# Fitting an antibody to the mixed surface of a NifU domain

A surface that mixes hydrocarbon with charge poses a chemical problem: a binder must cover the greasy parts without stranding charged groups away from water or a partner. Here that surface is a largely helical site on a NifU C-terminal domain-containing protein of the NIF FeS cluster assembly system, from Actinomycetota.

Target, possibly a single domain of the protein: MRTQVEETIEVIRPALQADGGDIILREVDETTGIVSVTLTGACGTCPASDQTLKAGIERIMRDRIDGITEVIAV

Starting antibody Fv: VH: EVKLQESGGGLVQPGGSMKLSCVASGFTFDIYGMSWVRQSPEKGLEWVAEIYSKEADSATHYAESVKGKFIISRDDSKSRLYLQMNSLRAEDTGIYYCVLEKLALPYFAYWGQGTSVTVSS VL: DIQLTQSPAFMAASPGEKVTITCSVSSSYSLSFLHWYQQKSETSPKPWIYGTSNLASGVPVRFSGSGSGTSYSLTISSMEAEDAATYYCQQNNYHPLTFGGGTKLEIK

Every structure here is computed, as is every verdict on whether a swap helps, hurts or preserves binding. Antibody residues are marked HC (heavy chain) or LC (light chain) and numbered sequentially along each chain; unmarked residues are the target's. Each mutant is built from, and compared with, the working design, meaning the best so far.

## CDR-H1 and CDR-H2

The first mutant pairs HC I31S with HC Y52M. The isoleucine rests on P14 and A15, and the tyrosine on I60 and D63. The modelled interface deteriorates, and the pair is dropped. No reliable pose emerges, so lost packing is only a guess at the cause.

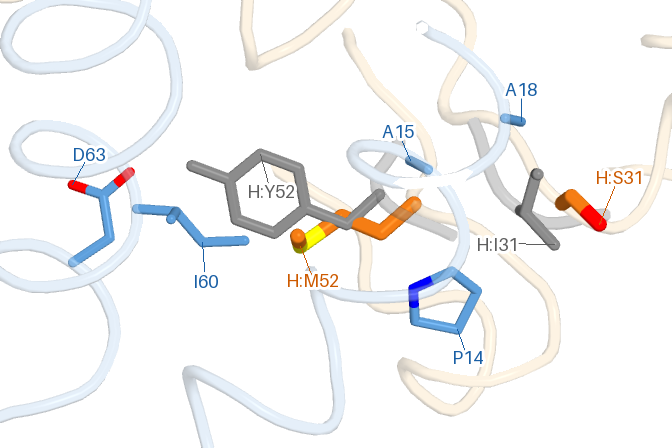
HC I31S and Y52M, overlaid on the earlier pose near target P14, A15, I60 and D63, with old side chains gray, new ones orange and target residues blue. These views use one predicted model apiece and draw its polar contacts as dashes; the text follows the consensus of the predictions, so the two can differ.

HC I31W and HC Y52E alter the same contacts with a bulky ring and an acid. This mutant is less likely to bind, by the model, and the starting design stays. Again the pose is uncertain. A glutamate near D63 could be repelled, but the tryptophan may matter as much.

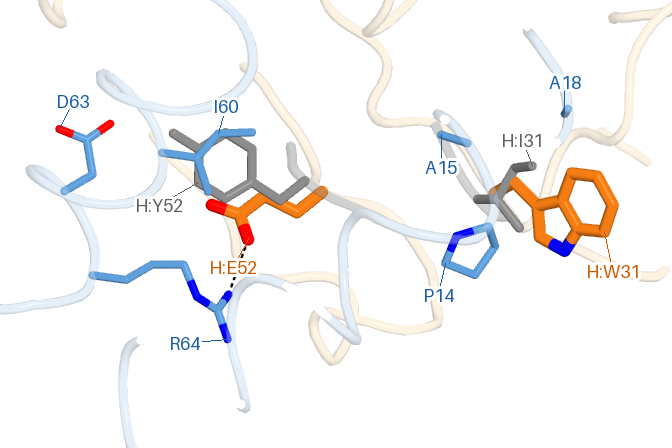
HC I31W and Y52E beside target P14, A15, I60 and D63.

## Around V11 and R59

Next come HC E55A, HC L105K and LC L97F, at residues that lie against V11, A48 and R59, respectively. The modelled interaction gets stronger, and all three enter the working design. HC A55 still meets V11, LC F97 still meets R59, and HC K105 finds no steady partner. Some packing on G56, I60 and D63 disappears elsewhere. Removing an acid from beside a valine, or laying a ring against arginine, could each help, but neither is tested alone.

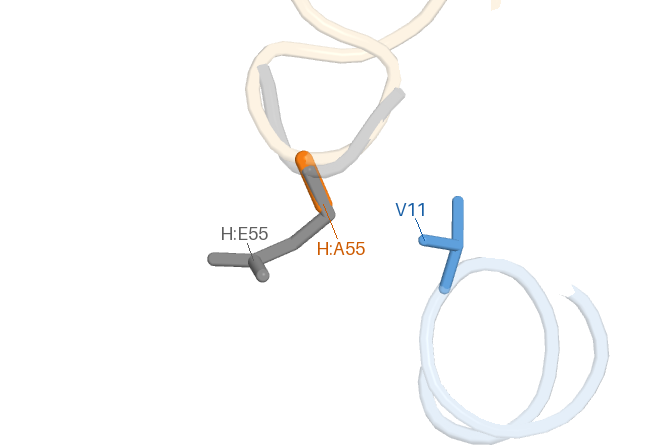
HC E55A next to target V11.

LC N93H and LC H95R replace an asparagine that makes a backbone hydrogen bond with R62 and a histidine that leans on R59. The pair is predicted to stabilize the complex and is kept. LC H93 only grazes R59, while LC R95 packs against it and forms a salt bridge with D63. HC D57 also pairs with R64, and packing on G56 and I60 returns. These gains plausibly outweigh the repulsion between neighboring arginines.

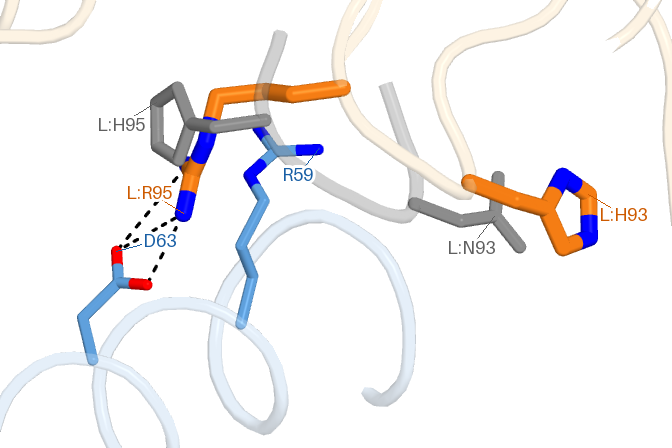
LC N93H and H95R with target R59 and D63.

## CDR-H3 and the adjoining light chain

LC G51Q adds a side chain where glycine just brushes the target's Q51. The modelled interface deteriorates sharply, so glycine stays. The glutamine packs on and hydrogen-bonds to Q51 and T52, but HC L103 loses its contacts with A15 and D19, and HC P106 its packing on Q51. The new bonds seem to come at the cost of unseating CDR-H3.

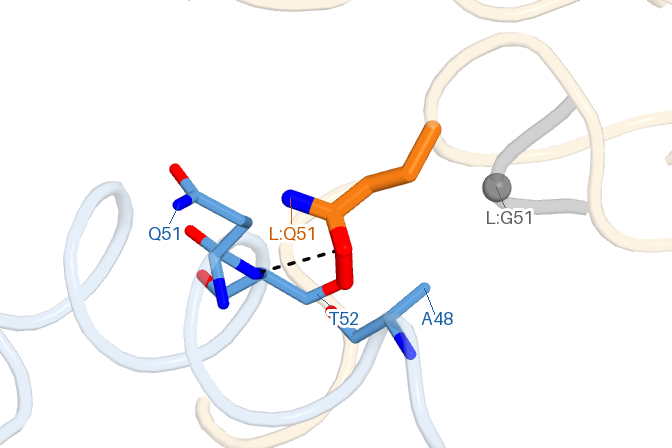
LC G51Q among target A48, Q51 and T52.

HC E101N neutralizes an acid that forms a salt bridge with R59. By the model, this mutant is more likely to bind, and it becomes the working design. The asparagine has no steady target contact, but its loop resettles: HC L103 trades a backbone hydrogen bond with D19 for one with T52, and HC K105 gains one with Q51. Some packing on A15 and D19 is lost. Perhaps the salt bridge never repaid the cost of shielding the acid from water.

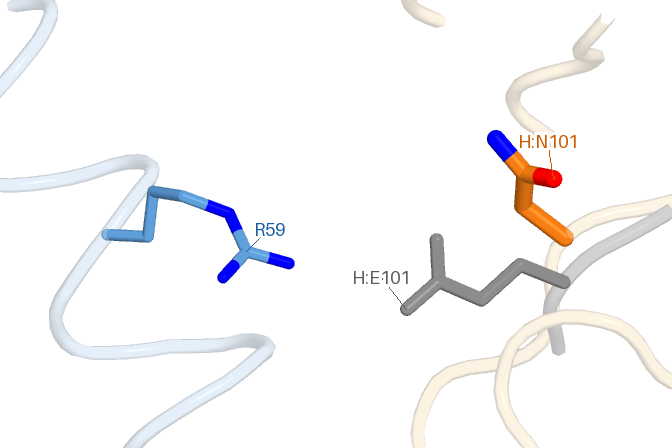
HC E101N near target R59.

HC K102Q, A104Y and K105R change three residues that press on D19; HC K102 also forms a salt bridge with it, and HC K105 has the backbone bond to Q51. The modelled interaction gets weaker, and the swaps are discarded. The tyrosine reaches A42 and C46, but the glutamine hardly meets D19, and the arginine lies on A48 without the Q51 bond. Losing the charge pair is one plausible cause.

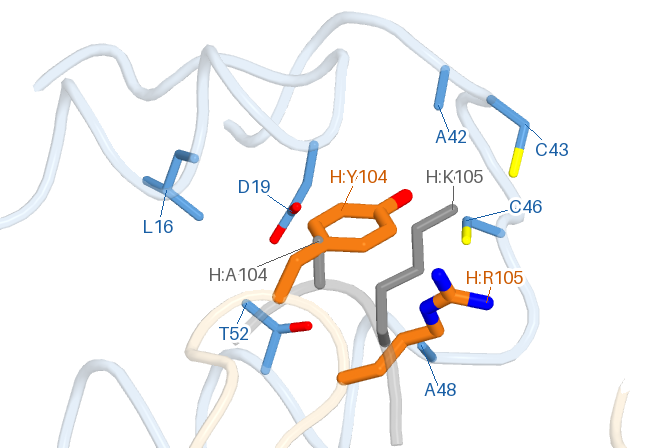
HC A104Y and K105R with target D19, A42, C46, A48 and T52.

HC A104S adds just a hydroxyl to the alanine resting on D19. Predicted binding is about the same, and alanine is retained. The serine hydrogen-bonds to D19, and LC H93 gains a backbone bond with R59. The new bonds may merely replace ones to water.

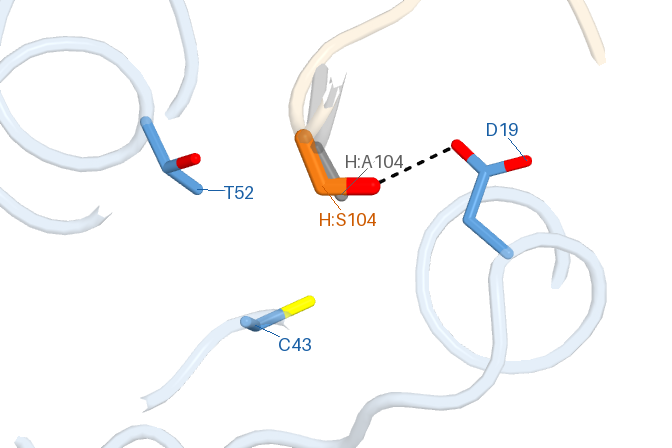
HC A104S beside target D19, C43 and T52.

HC Y107R is combined with LC G51Q. The tyrosine skims Q51, A55 and R59, and the glycine skims Q51. Together they are predicted to destabilize the complex severely, and neither is kept. The model cannot place this mutant with confidence. Since the glutamine already fares badly alone, the arginine's share is unknown.

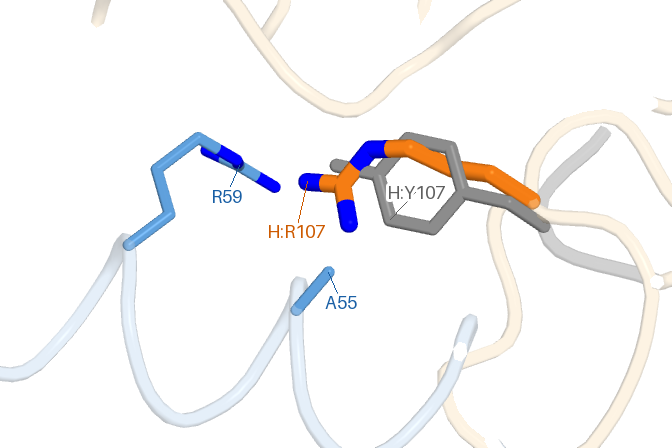
HC Y107R near target A55 and R59.

HC P106G removes a proline that by now only grazes Q51. The modelled interface deteriorates, so proline remains. Glycine makes similarly faint contact with Q51 and A55, which explains little. Proline restricts the backbone, and its likely job is holding CDR-H3 in shape.

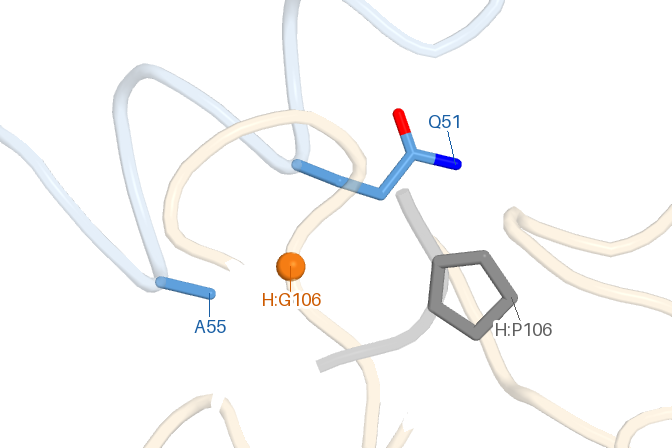
HC P106G by target Q51 and A55, with the old binder overlaid on the new pose.

## The R59 to D63 stretch

HC Y52W comes with LC F97L, a return to the original leucine. The tyrosine covers I60 and hydrogen-bonds to D63, while the phenylalanine lies against R59. The mutant is much less likely to bind, by the model, and is set aside. Tryptophan packs on I60 and D63 without the hydrogen bond, and leucine scarcely reaches R59. The backbone bonds from HC L103 to T52 and HC K105 to Q51 also vanish. Either swap could be responsible.

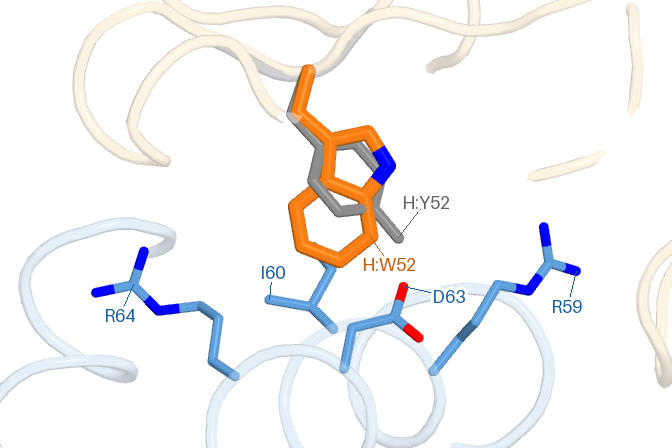
HC Y52W with target R59, I60, D63 and R64.

## Around D19 and the A48 loop

HC A104E, LC H35T and LC Y50T alter residues that pack on D19, Q51 and A48, respectively. The modelled interaction gets far weaker, leaving the working design unchanged. Neither threonine holds a target contact, the glutamate sits against D19 and C43, and HC K105 loses its bond to Q51. Acid against acid and the loss of two rings are both plausible penalties.

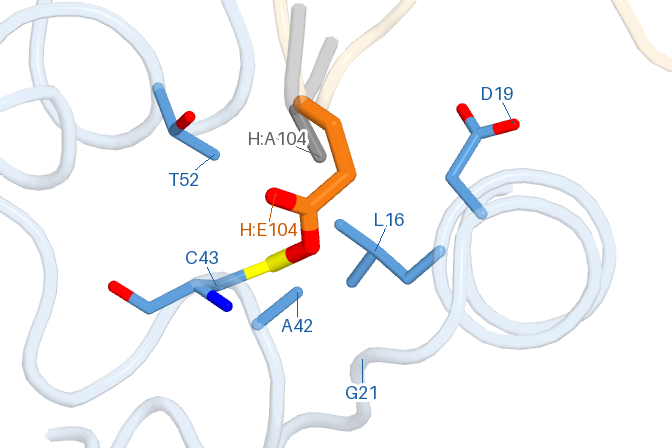
HC A104E near target L16, D19, C43 and T52.

LC Y50K changes only the framework tyrosine on A48. It is predicted to destabilize the complex and is not adopted. The lysine leaves A48 and just brushes Q51, and the HC K105 bond to Q51 goes again. A flexible, charged chain is probably a poor cover for alanine's methyl group.

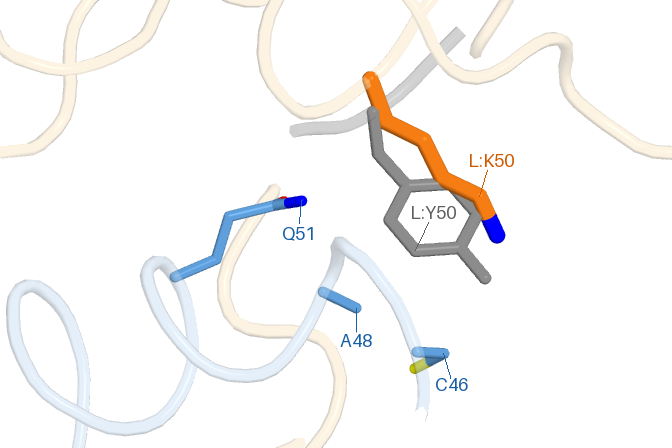
LC Y50K beside target C46, A48 and Q51.

LC Y50F removes only the hydroxyl from that same ring on A48. The modelled interface is essentially unchanged, and tyrosine stays. Phenylalanine preserves the A48 packing, which suggests that the ring does the work here.

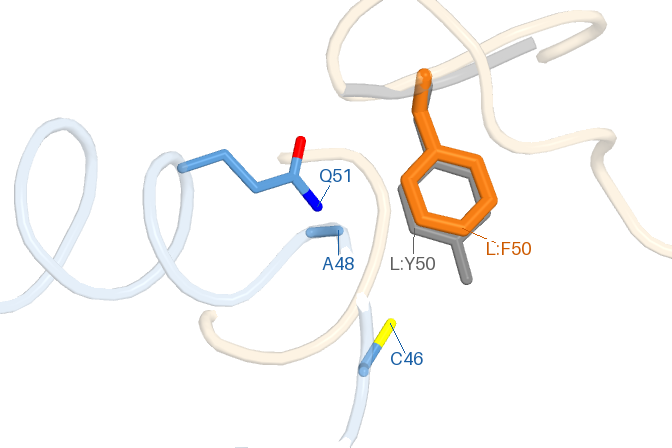
LC Y50F beside target C46, A48 and Q51.

## The helices from V11 to R64

HC I31A, HC L103W and LC G51K come together. The isoleucine touches P14, and the glycine grazes Q51. The leucine nestles among I12, L16 and G56, with its backbone bonded to T52. The modelled interface deteriorates greatly, and all three are rejected. No trustworthy pose results. Tryptophan may overfill the leucine's niche, though a long side chain at LC position 51 is already suspect.

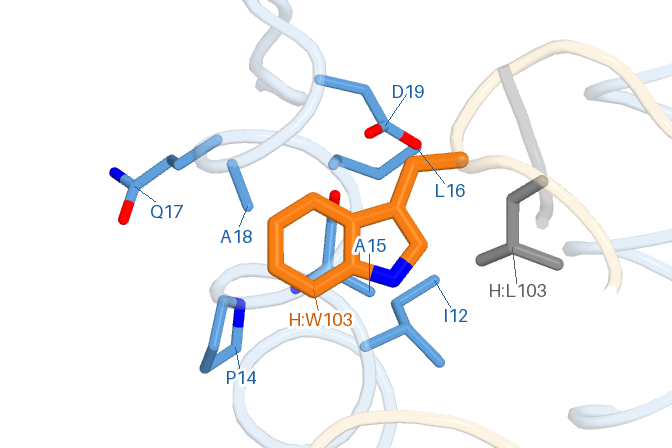
HC L103W overlaid on the earlier pose near target I12, A15, L16 and D19.

HC A56G deletes the methyl of an alanine in light contact with V11, I60 and R64. The modelled interaction becomes much weaker, so alanine stays. Glycine still grazes V11 and R64, while HC K105 shifts onto C46 and A48, and the CDR-H3 backbone bonds to Q51 and T52 disappear. The local contacts hardly explain so large an effect; a looser CDR-H2 may alter how the whole antibody sits.

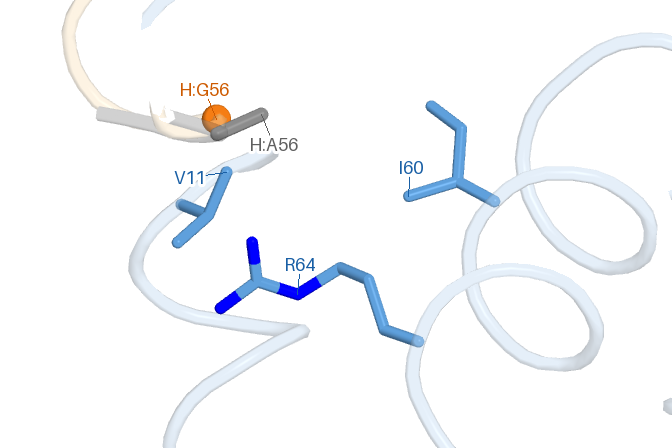
HC A56G with target V11, I60 and R64.

## What this target wants

The best design overall carries HC E55A, E101N and L105K with LC N93H, H95R and L97F. It is predicted to bind far better than the starting antibody, though the model is only moderately confident of its interface.

Final sequence: VH: EVKLQESGGGLVQPGGSMKLSCVASGFTFDIYGMSWVRQSPEKGLEWVAEIYSKAADSATHYAESVKGKFIISRDDSKSRLYLQMNSLRAEDTGIYYCVLNKLAKPYFAYWGQGTSVTVSS VL: DIQLTQSPAFMAASPGEKVTITCSVSSSYSLSFLHWYQQKSETSPKPWIYGTSNLASGVPVRFSGSGSGTSYSLTISSMEAEDAATYYCQQNHYRPFTFGGGTKLEIK

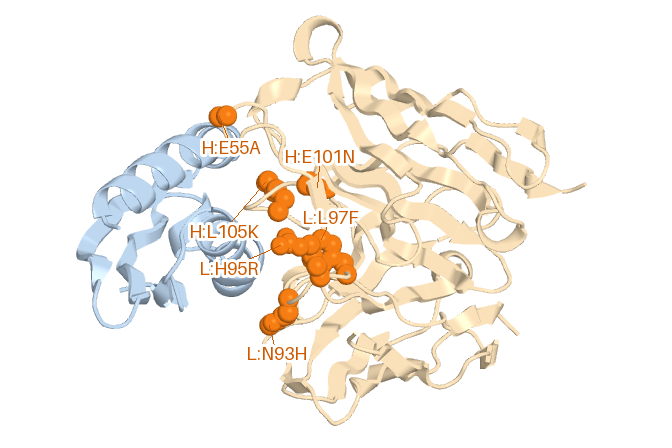
The final complex, with the target pale blue, the binder pale orange and side chains that differ from the start as orange spheres.

The predictions favor nonpolar cover for the greasy patches: HC L103 among I12, L16 and G56, HC I31 on P14, HC A55 on V11, LC F33 along D50 to A55, and an aromatic ring at LC position 50 on A48. Around these, D19 is met by HC K102 and Y32, D63 by LC R95 and HC Y52, and R64 by HC D57. R59 takes packing from LC F97 and R95, and the model prefers neutral asparagine to an acid at HC position 101. Many of these assignments rest on contacts or combined swaps, so they are less certain than the single-swap results.

Loop shape appears to matter too. The predictions favor glycine at LC position 51, a small alanine or serine at HC position 104, and a CDR-H3 backbone that reaches Q51 and T52. They argue against putting glycine in place of HC A56 or P106, replacing the LC Y50 ring with lysine, or adding a hydrogen bond that displaces a neighboring loop.